# Mutational analysis of a minibinder against a DUF433 protein

The target is a bacterial DUF433 domain-containing protein.

Target sequence: MAEINVLSVISRSPEVMGGTPVFLGTRVPVATLLDYLKAGDSINDFLAGFPTVTKDQVVVVIEGLGQQMMDGAALR

Starting binder sequence: SKKISKKKLLKNIAKARLDVAGEDVDDDDDDDDAIIDAAARKFAEENGGWFVALVNSDLDDADAVISKFESVLAS

The predicted pose of the binder on its target:
Amino acid sequence: MAEINVLSVISRSPEVMGGTPVFLGTRVPVATLLDYLKAGDSINDFLAGFPTVTKDQVVVVIEGLGQQMMDGAALR
Amino acid sequence: SKKISKKKLLKNIAKARLDVAGEDVDDDDDDDDAIIDAAARKFAEENGGWFVALVNSDLDDADAVISKFESVLAS
């Protein structure tokens, strides 16, 4: 039975990079987006480097991470 | 190493959110606060109000914000 989490645009399959969260339908890790943003790169720069990912997917992931942060993770 | 401000990170996020929502964002404008405020106002209660909470938080650089996202992603 497939499990759909709050972030409908990622997958956590053991058969894909050992269960690393990736953008759905790709092998691009969500952590790679976070690395780009931490380095000061734009979302557009990330999308140019990983064209199988869409801007809509990136925004949904960020919103889902933000929501989860408010529900149970420490914001502070 | 290079430390990116929280404001610059939030502006990048705000521009993307507004763009996907169909809003016209002037990305040549150097008023980061205006862009961040527009996103905060438009999305104030969406997804638990996380964006407004980050804007108002005492986190002071992009590393701090991204570390929170990394913690959520890992849990």
């Amino acid at each position: 039975m497939a499990e759909i989490n709050v972030l409908s645009v990622i997958s956590r399959s053991p058969e894909v990079m050992g269960g690393t969260p990736v953008f759905l339908g790709t092998r691009v890790p969500v952590a790679t987006l976070l690395d780009y943003l931490k380095a000061g790169d734009s979302i557009n720069d990330f999308l140019a480097g990983f064209p199988t990912v869409t801007k809509d997917q990136v925004v949904v992931v960020i919103e889902g991470l933000g929501q989860q942060m408010m529900d149970g993770a420490a914001l502070r | 190493s290079k430390k990116i401000s929280k404001k610059k990170l939030l502006k990048n996020i705000a521009k993307a959110r507004l763009d996907v929502a169909g809003e016209d964002v002037d990305d040549d404008d150097d008023d980061d606060d205006a862009i961040i405020d527009a996103a905060a106002r438009k999305f104030a209660e969406e997804n638990g109000g996380w964006f407004v909470a980050l804007v108002n938080s005492d986190l002071d650089d992009a590393d701090a914000v991204i570390s929170k996202f990394e913690s959520v992603l890992a849990s």

All structures and outcomes here are computed predictions, not measurements, and real binding may differ.

## 1. A53I + L59F

A53I + L59F leaves predicted affinity about level with the starting design, which remains the template. Binder Ile53 rests on target Met70 as alanine did, while Phe59 gives up leucine's glancing contact with target Leu75. The extra hydrophobic bulk finds no new partner, and the binder's fourth helix sheds some packing.

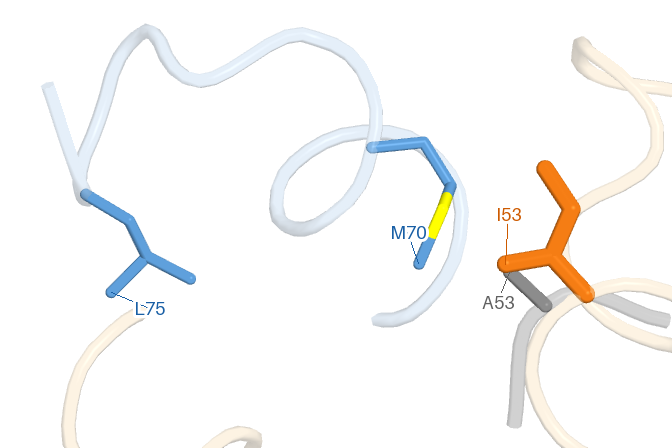
A53I near target Met70 and Leu75, with the old side chain gray, the new one orange and target residues blue. These views use one predicted model apiece and draw its polar contacts as dashes; a bond that most other predictions lack is treated as absent in the text.

## 2. L54E + I66L

L54E + I66L performs much like the template in silico and is not kept. Binder Glu54 loses leucine's packing against target Met69 and only grazes Met70. Binder Leu66 still meets target Leu34 and Lys38 but trades Leu37 for Leu65. The binder shifts, gaining backbone hydrogen bonds while losing its salt bridge to target Lys55, changes that may offset each other.

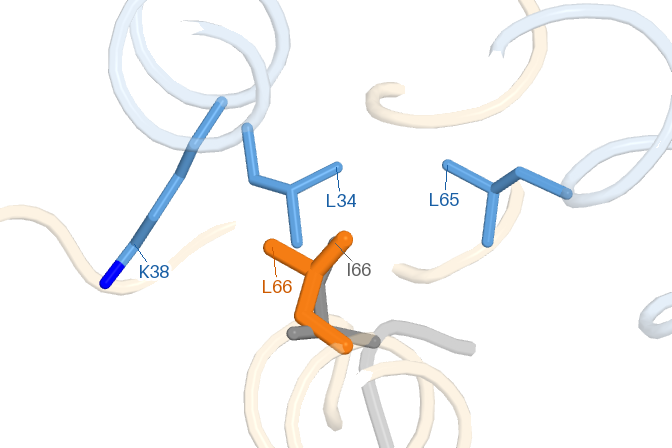
I66L with target Leu34, Lys38 and Leu65, the old binder superimposed on the new pose.

## 3. I4L + L9I

Predicted binding is essentially unchanged by I4L + L9I, so the template stands. Binder position 4 still lies against target Gly40, and position 9 against target Leu37. Exchanging these isomers preserves size and hydrophobicity, and the altered branching appears to matter little.

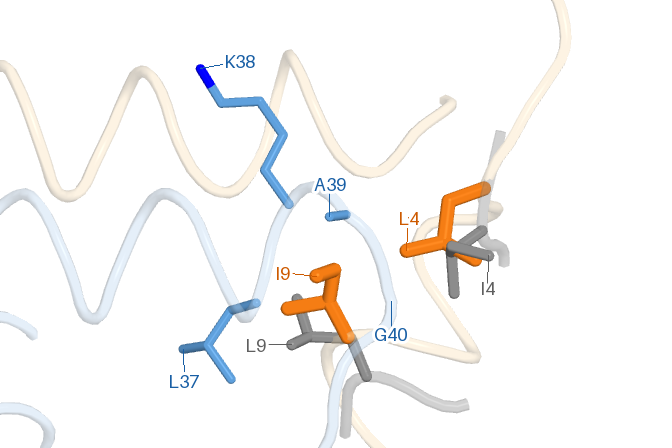
I4L + L9I beside target Leu37 to Gly40.

## 4. I13W + K68W

I13W + K68W is predicted to weaken binding and is discarded. Binder Trp13 keeps the contact with target Ile62 and adds Glu63. Binder Trp68 retains packing against target Met69 and Ala74 but loses lysine's hydrogen bond to the Ala74 backbone. That loss, or crowding by the large rings, may outweigh new hydrogen bonds from binder Asn47 and Trp50 to target Glu63.

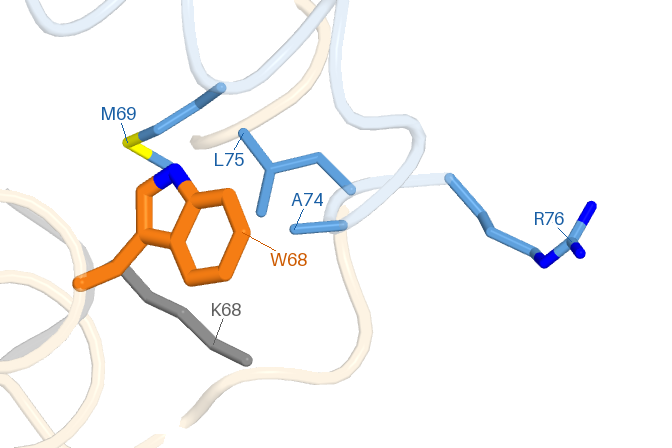
K68W with target Met69, Ala74, Leu75 and Arg76.

## 5. I4V + R17L

Predicted affinity rises with I4V + R17L, and this variant becomes the template. Val4, in the binder's N-terminal loop, touches target Ala39 as well as Gly40. In the first helix, binder Leu17 stays against target Glu63 without arginine's salt bridge, which therefore seems dispensable. Binder Asn12 also gains a hydrogen bond to the target's Gly40 backbone. Neither mutation can be credited alone.

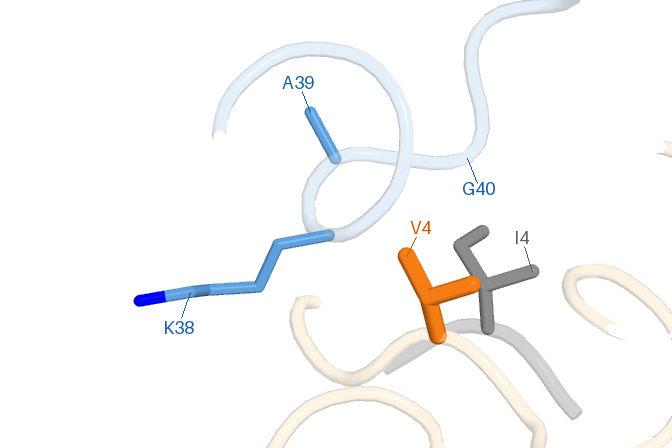
I4V beside target Lys38, Ala39 and Gly40.

## 6. L9A + D27E + E45K

L9A + D27E + E45K outperforms the template in silico and replaces it. Binder loop residue Glu27, one methylene longer than aspartate, now hydrogen-bonds to target Asn44. Binder Ala9 largely withdraws from target Leu37, which binder Ile13 takes up, while position 45 has no stable target partner before or after. The new bond and the repacking are both plausible contributors.

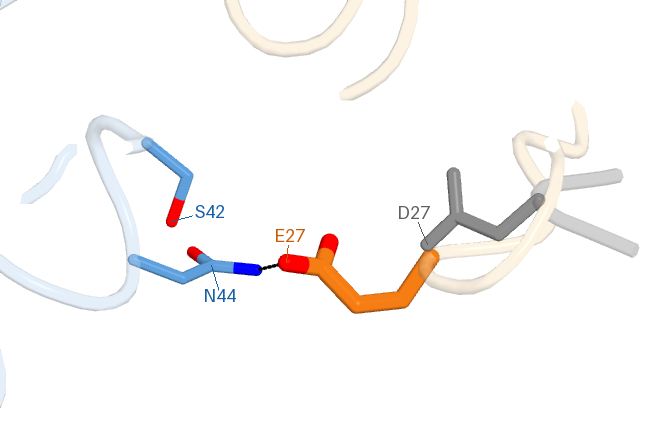
D27E with target Ser42 and Asn44.

## 7. V4R + V20A

With V4R + V20A, predicted affinity falls, and the template is retained. Binder Arg4 leaves target Ala39 and Gly40 for Lys38, bringing positive residues together. Binder Ala20 keeps target Val59 but no longer reaches Lys55, and other first-helix contacts with target Leu37, Gly40 and Ile43 disappear. Charge repulsion, looser packing or both may be responsible.

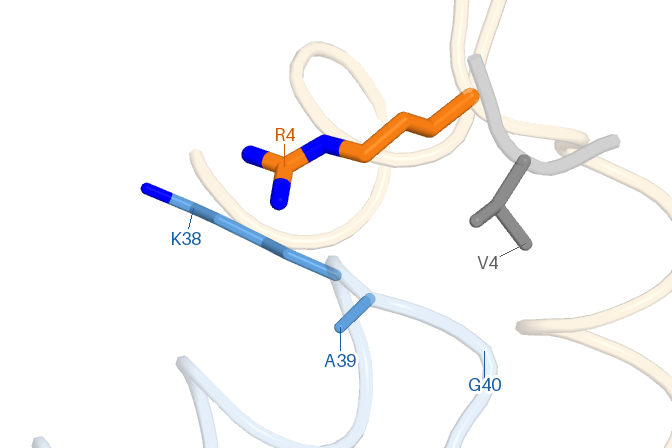
V4R beside target Lys38, Ala39 and Gly40.

## 8. A16L + A74L

A16L + A74L makes little difference to predicted binding and is not adopted. Binder Leu16 extends beyond target Ile43 to Lys55, Val58 and Val59, and binder Leu74 brushes target Pro21, where alanine had no steady partner. Contacts with target Leu37, Gly40 and Ser42 are lost elsewhere, perhaps cancelling the added packing.

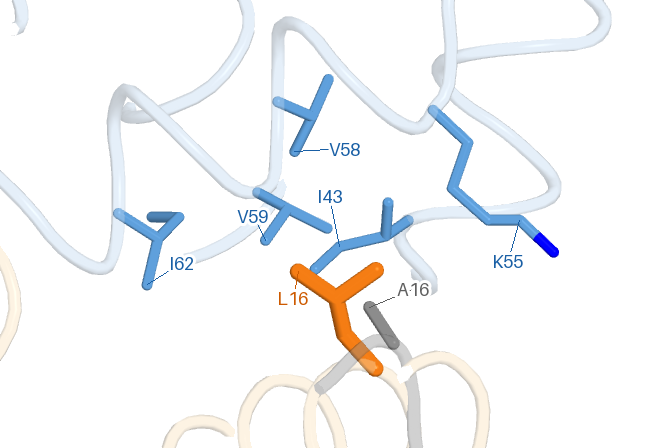
A16L among target Ile43, Lys55, Val58, Val59 and Ile62.

## 9. D19E + V20A + D31N

D19E + V20A + D31N roughly matches the template in silico and is set aside. Binder Glu19 preserves the salt bridge to target Lys55, although positions 19 and 20 both stop packing against that lysine. Binder position 31 stays off the interface, and the hydrogen bond to target Asn44 lapses. Tolerance of V20A here suggests that V4R was the greater liability in variant 7.

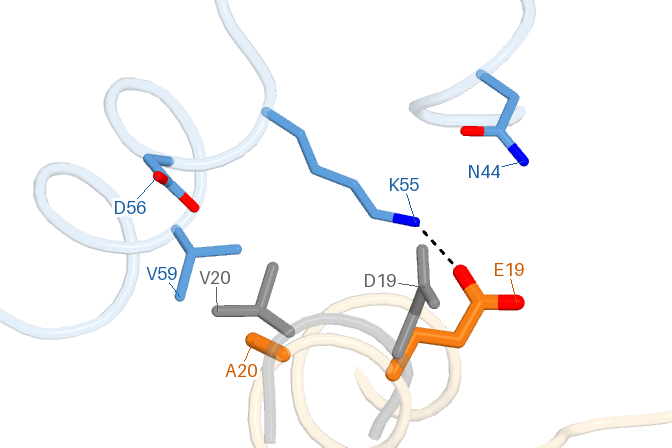
D19E + V20A with target Asn44, Lys55, Asp56 and Val59.

## 10. E27D + A38L + K68S

Predicted affinity holds steady with E27D + A38L + K68S, leaving the template in place. Binder Asp27 loses the hydrogen bond to target Asn44, binder Leu38 has no more stable contact than alanine did, and binder Ser68 still meets target Met69. The Asn44 bond thus seems unlikely to explain the gain in variant 6 by itself.

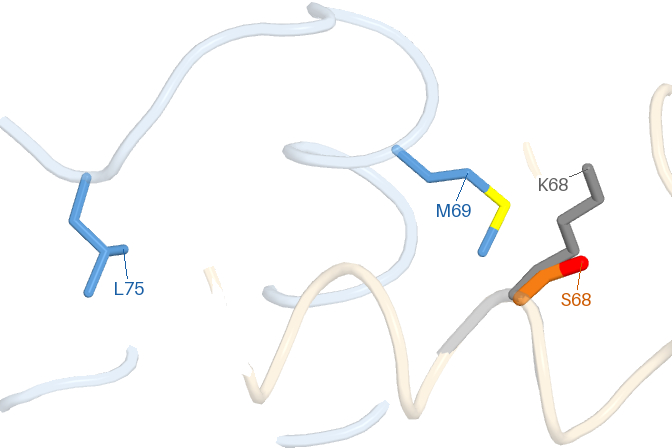
K68S near target Met69 and Leu75.

## 11. V4W + F69I

V4W + F69I is predicted to impair binding severely and is rejected. The binder can no longer be placed reliably, so its new contacts are unknown. In the template, binder Phe69 spans a hydrophobic patch of target Leu34, Ile62, Leu65 and Met69. Isoleucine may underfill that patch, while tryptophan may be too bulky beside target Ala39 and Gly40.

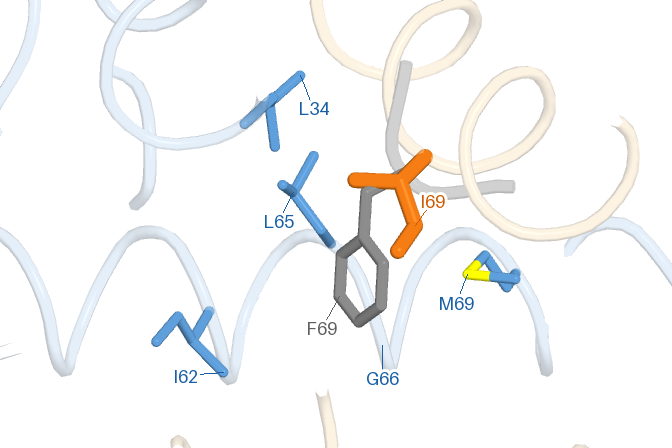
F69I with target Leu34, Ile62, Leu65, Gly66 and Met69.

## 12. L59A + K68L

L59A + K68L has no appreciable effect on predicted affinity, and the template stays. Binder loop position 59 lacks a stable target contact with either side chain. Binder Leu68 leans on target Met69 as lysine did, consistent with a contact that needs no positive charge. Elsewhere, binder Ile13 parts from target Leu37.

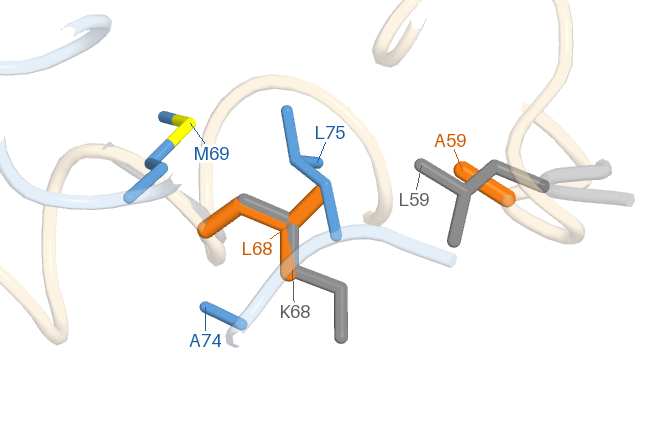
L59A + K68L near target Met69, Ala74 and Leu75.

## 13. I66M + F69V + L73M

I66M + F69V + L73M underperforms by a wide margin in silico and is dropped. No dependable binding arrangement emerges. In the template, binder Ile66 covers target Leu34, Leu37 and Lys38, and binder Leu73 meets target Pro21, Val30 and Leu65, flanking Phe69 on one helical face. The replacements are all hydrophobic, which suggests that size and shape matter here too.

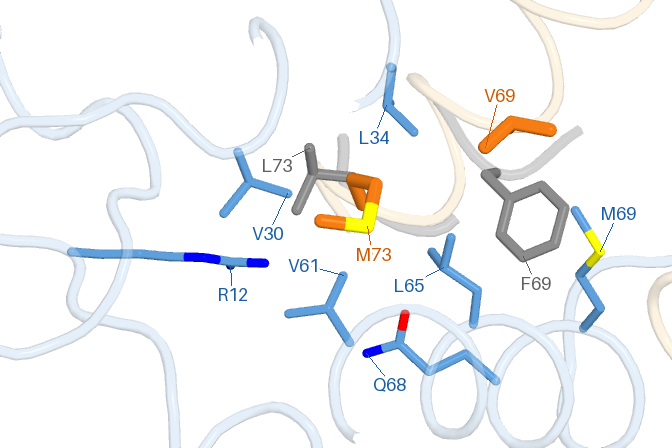
F69V + L73M with target residues including Arg12, Val30, Leu34, Leu65 and Met69.

## 14. K8Q + K68M

K8Q + K68M is predicted to bind about as well as the template and is not carried forward. Binder Gln8 remains against target Gly40 and adds a hydrogen bond to its backbone, while binder Met68 maintains the contact with target Met69. The new bond may simply replace one to water.

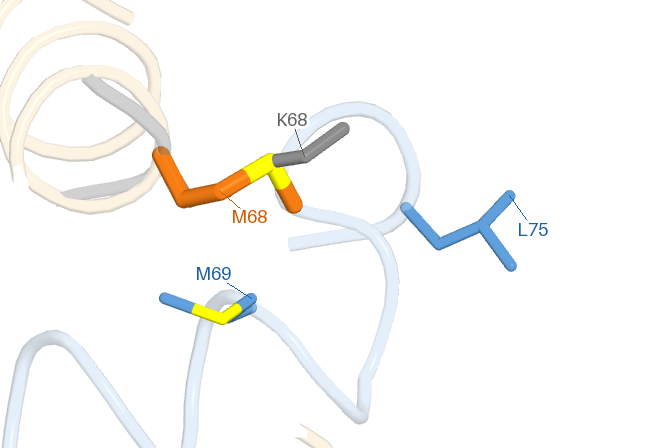
K68M near target Met69 and Leu75.

## 15. D19E + K68L

Predicted affinity barely moves with D19E + K68L, so the template is unchanged. Binder Glu19 again keeps the salt bridge to target Lys55 without aspartate's packing. Binder Leu68 reaches target Leu75 in addition to Met69, while binder Glu27 loses its bond to target Asn44. These small changes may balance out.

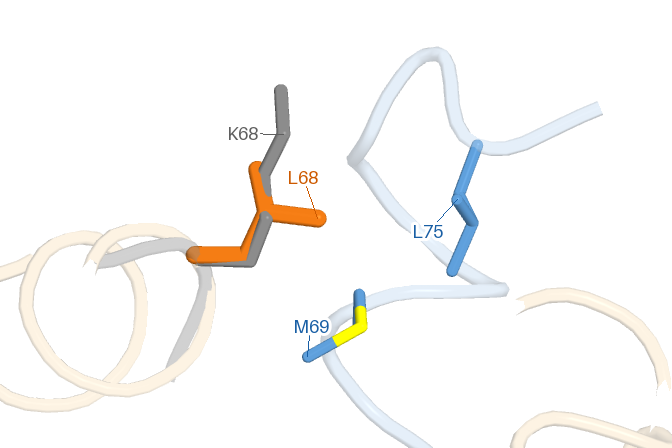
K68L beside target Met69 and Leu75.

## 16. K2P + K68L

K2P + K68L is predicted to strengthen binding and becomes the template. The contacts do not explain the gain: binder position 2 has no stable target partner either way, and position 68 still touches target Met69. Because K68L brought no gain in variants 12 and 15, proline may contribute, perhaps by stiffening the N-terminal loop, but it is not tested alone.

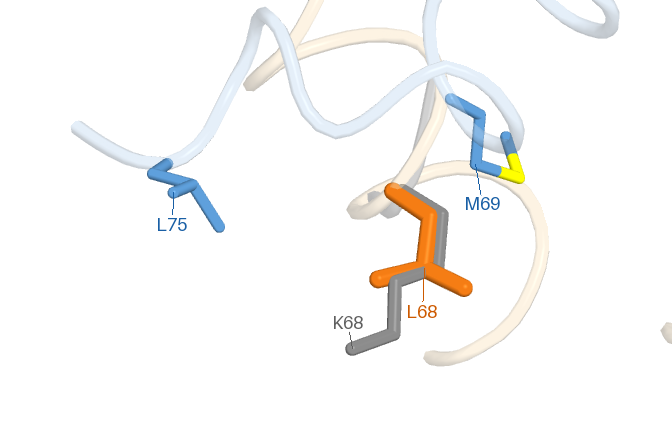
K68L with target Met69 and Leu75.

## 17. I66V + F69A

Predicted affinity falls sharply with I66V + F69A, and the template is kept. The binder's placement is too uncertain to assign contacts. Both mutations remove bulk from side chains that covered target Leu34 and its hydrophobic neighbours. All three variants replacing binder Phe69 fare this badly, implicating the ring, although each also carries other mutations.

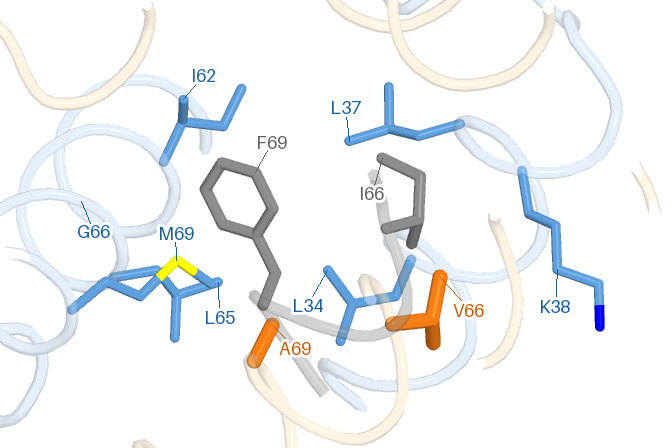
I66V + F69A with target residues including Leu34, Leu37, Ile62, Leu65 and Met69.

## Best design and target preferences

Variant 16 is the best design, combining K2P + I4V + L9A + R17L + D27E + E45K + K68L. It far outperforms the starting binder in silico, and its interface is predicted with confidence.

Final binder sequence: SPKVSKKKALKNIAKALLDVAGEDVDEDDDDDDAIIDAAARKFAKENGGWFVALVNSDLDDADAVISLFESVLAS

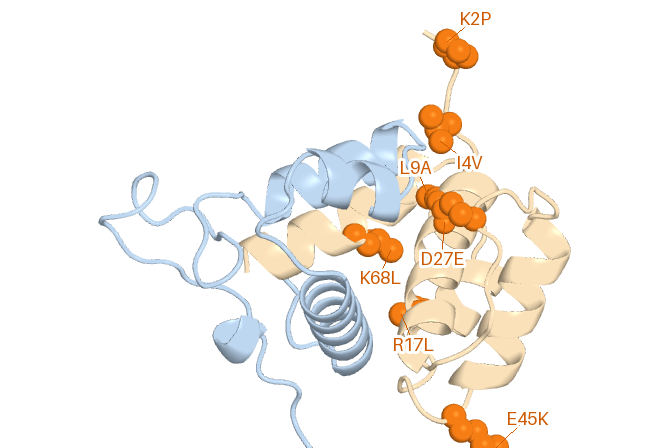
The final complex, with the target pale blue, the binder pale orange and side chains that differ from the start as orange spheres.

The predictions favor a large hydrophobic face on the binder's fourth helix. Phe69 is the likely anchor, with Ile66, Val72 and Leu73 helping to cover the target surface around Leu34, Leu65 and Met69. Binder Trp50 extends the packing to target Ile62, Gly66 and Met70, and acidic binder Asp63 and Glu70 pair with target Lys38, though none of these three is varied.

Along the binder's N-terminal loop and first helix, the predictions favor a modest aliphatic residue at position 4 beside target Ala39 and Gly40, and nonpolar side chains at 13, 16, 17 and 20. Binder Asn12 hydrogen-bonds to the target backbone, and either acidic residue at binder position 19 pairs with target Lys55. Binder position 68 is permissive, accepting lysine, serine, methionine or leucine.

The predictions argue most strongly against shrinking binder Phe69. Less certainly, they disfavor arginine or tryptophan at binder position 4 and paired tryptophans at 13 and 68. Extra packing or an added hydrogen bond does not reliably raise predicted affinity, particularly when existing contacts are lost in exchange.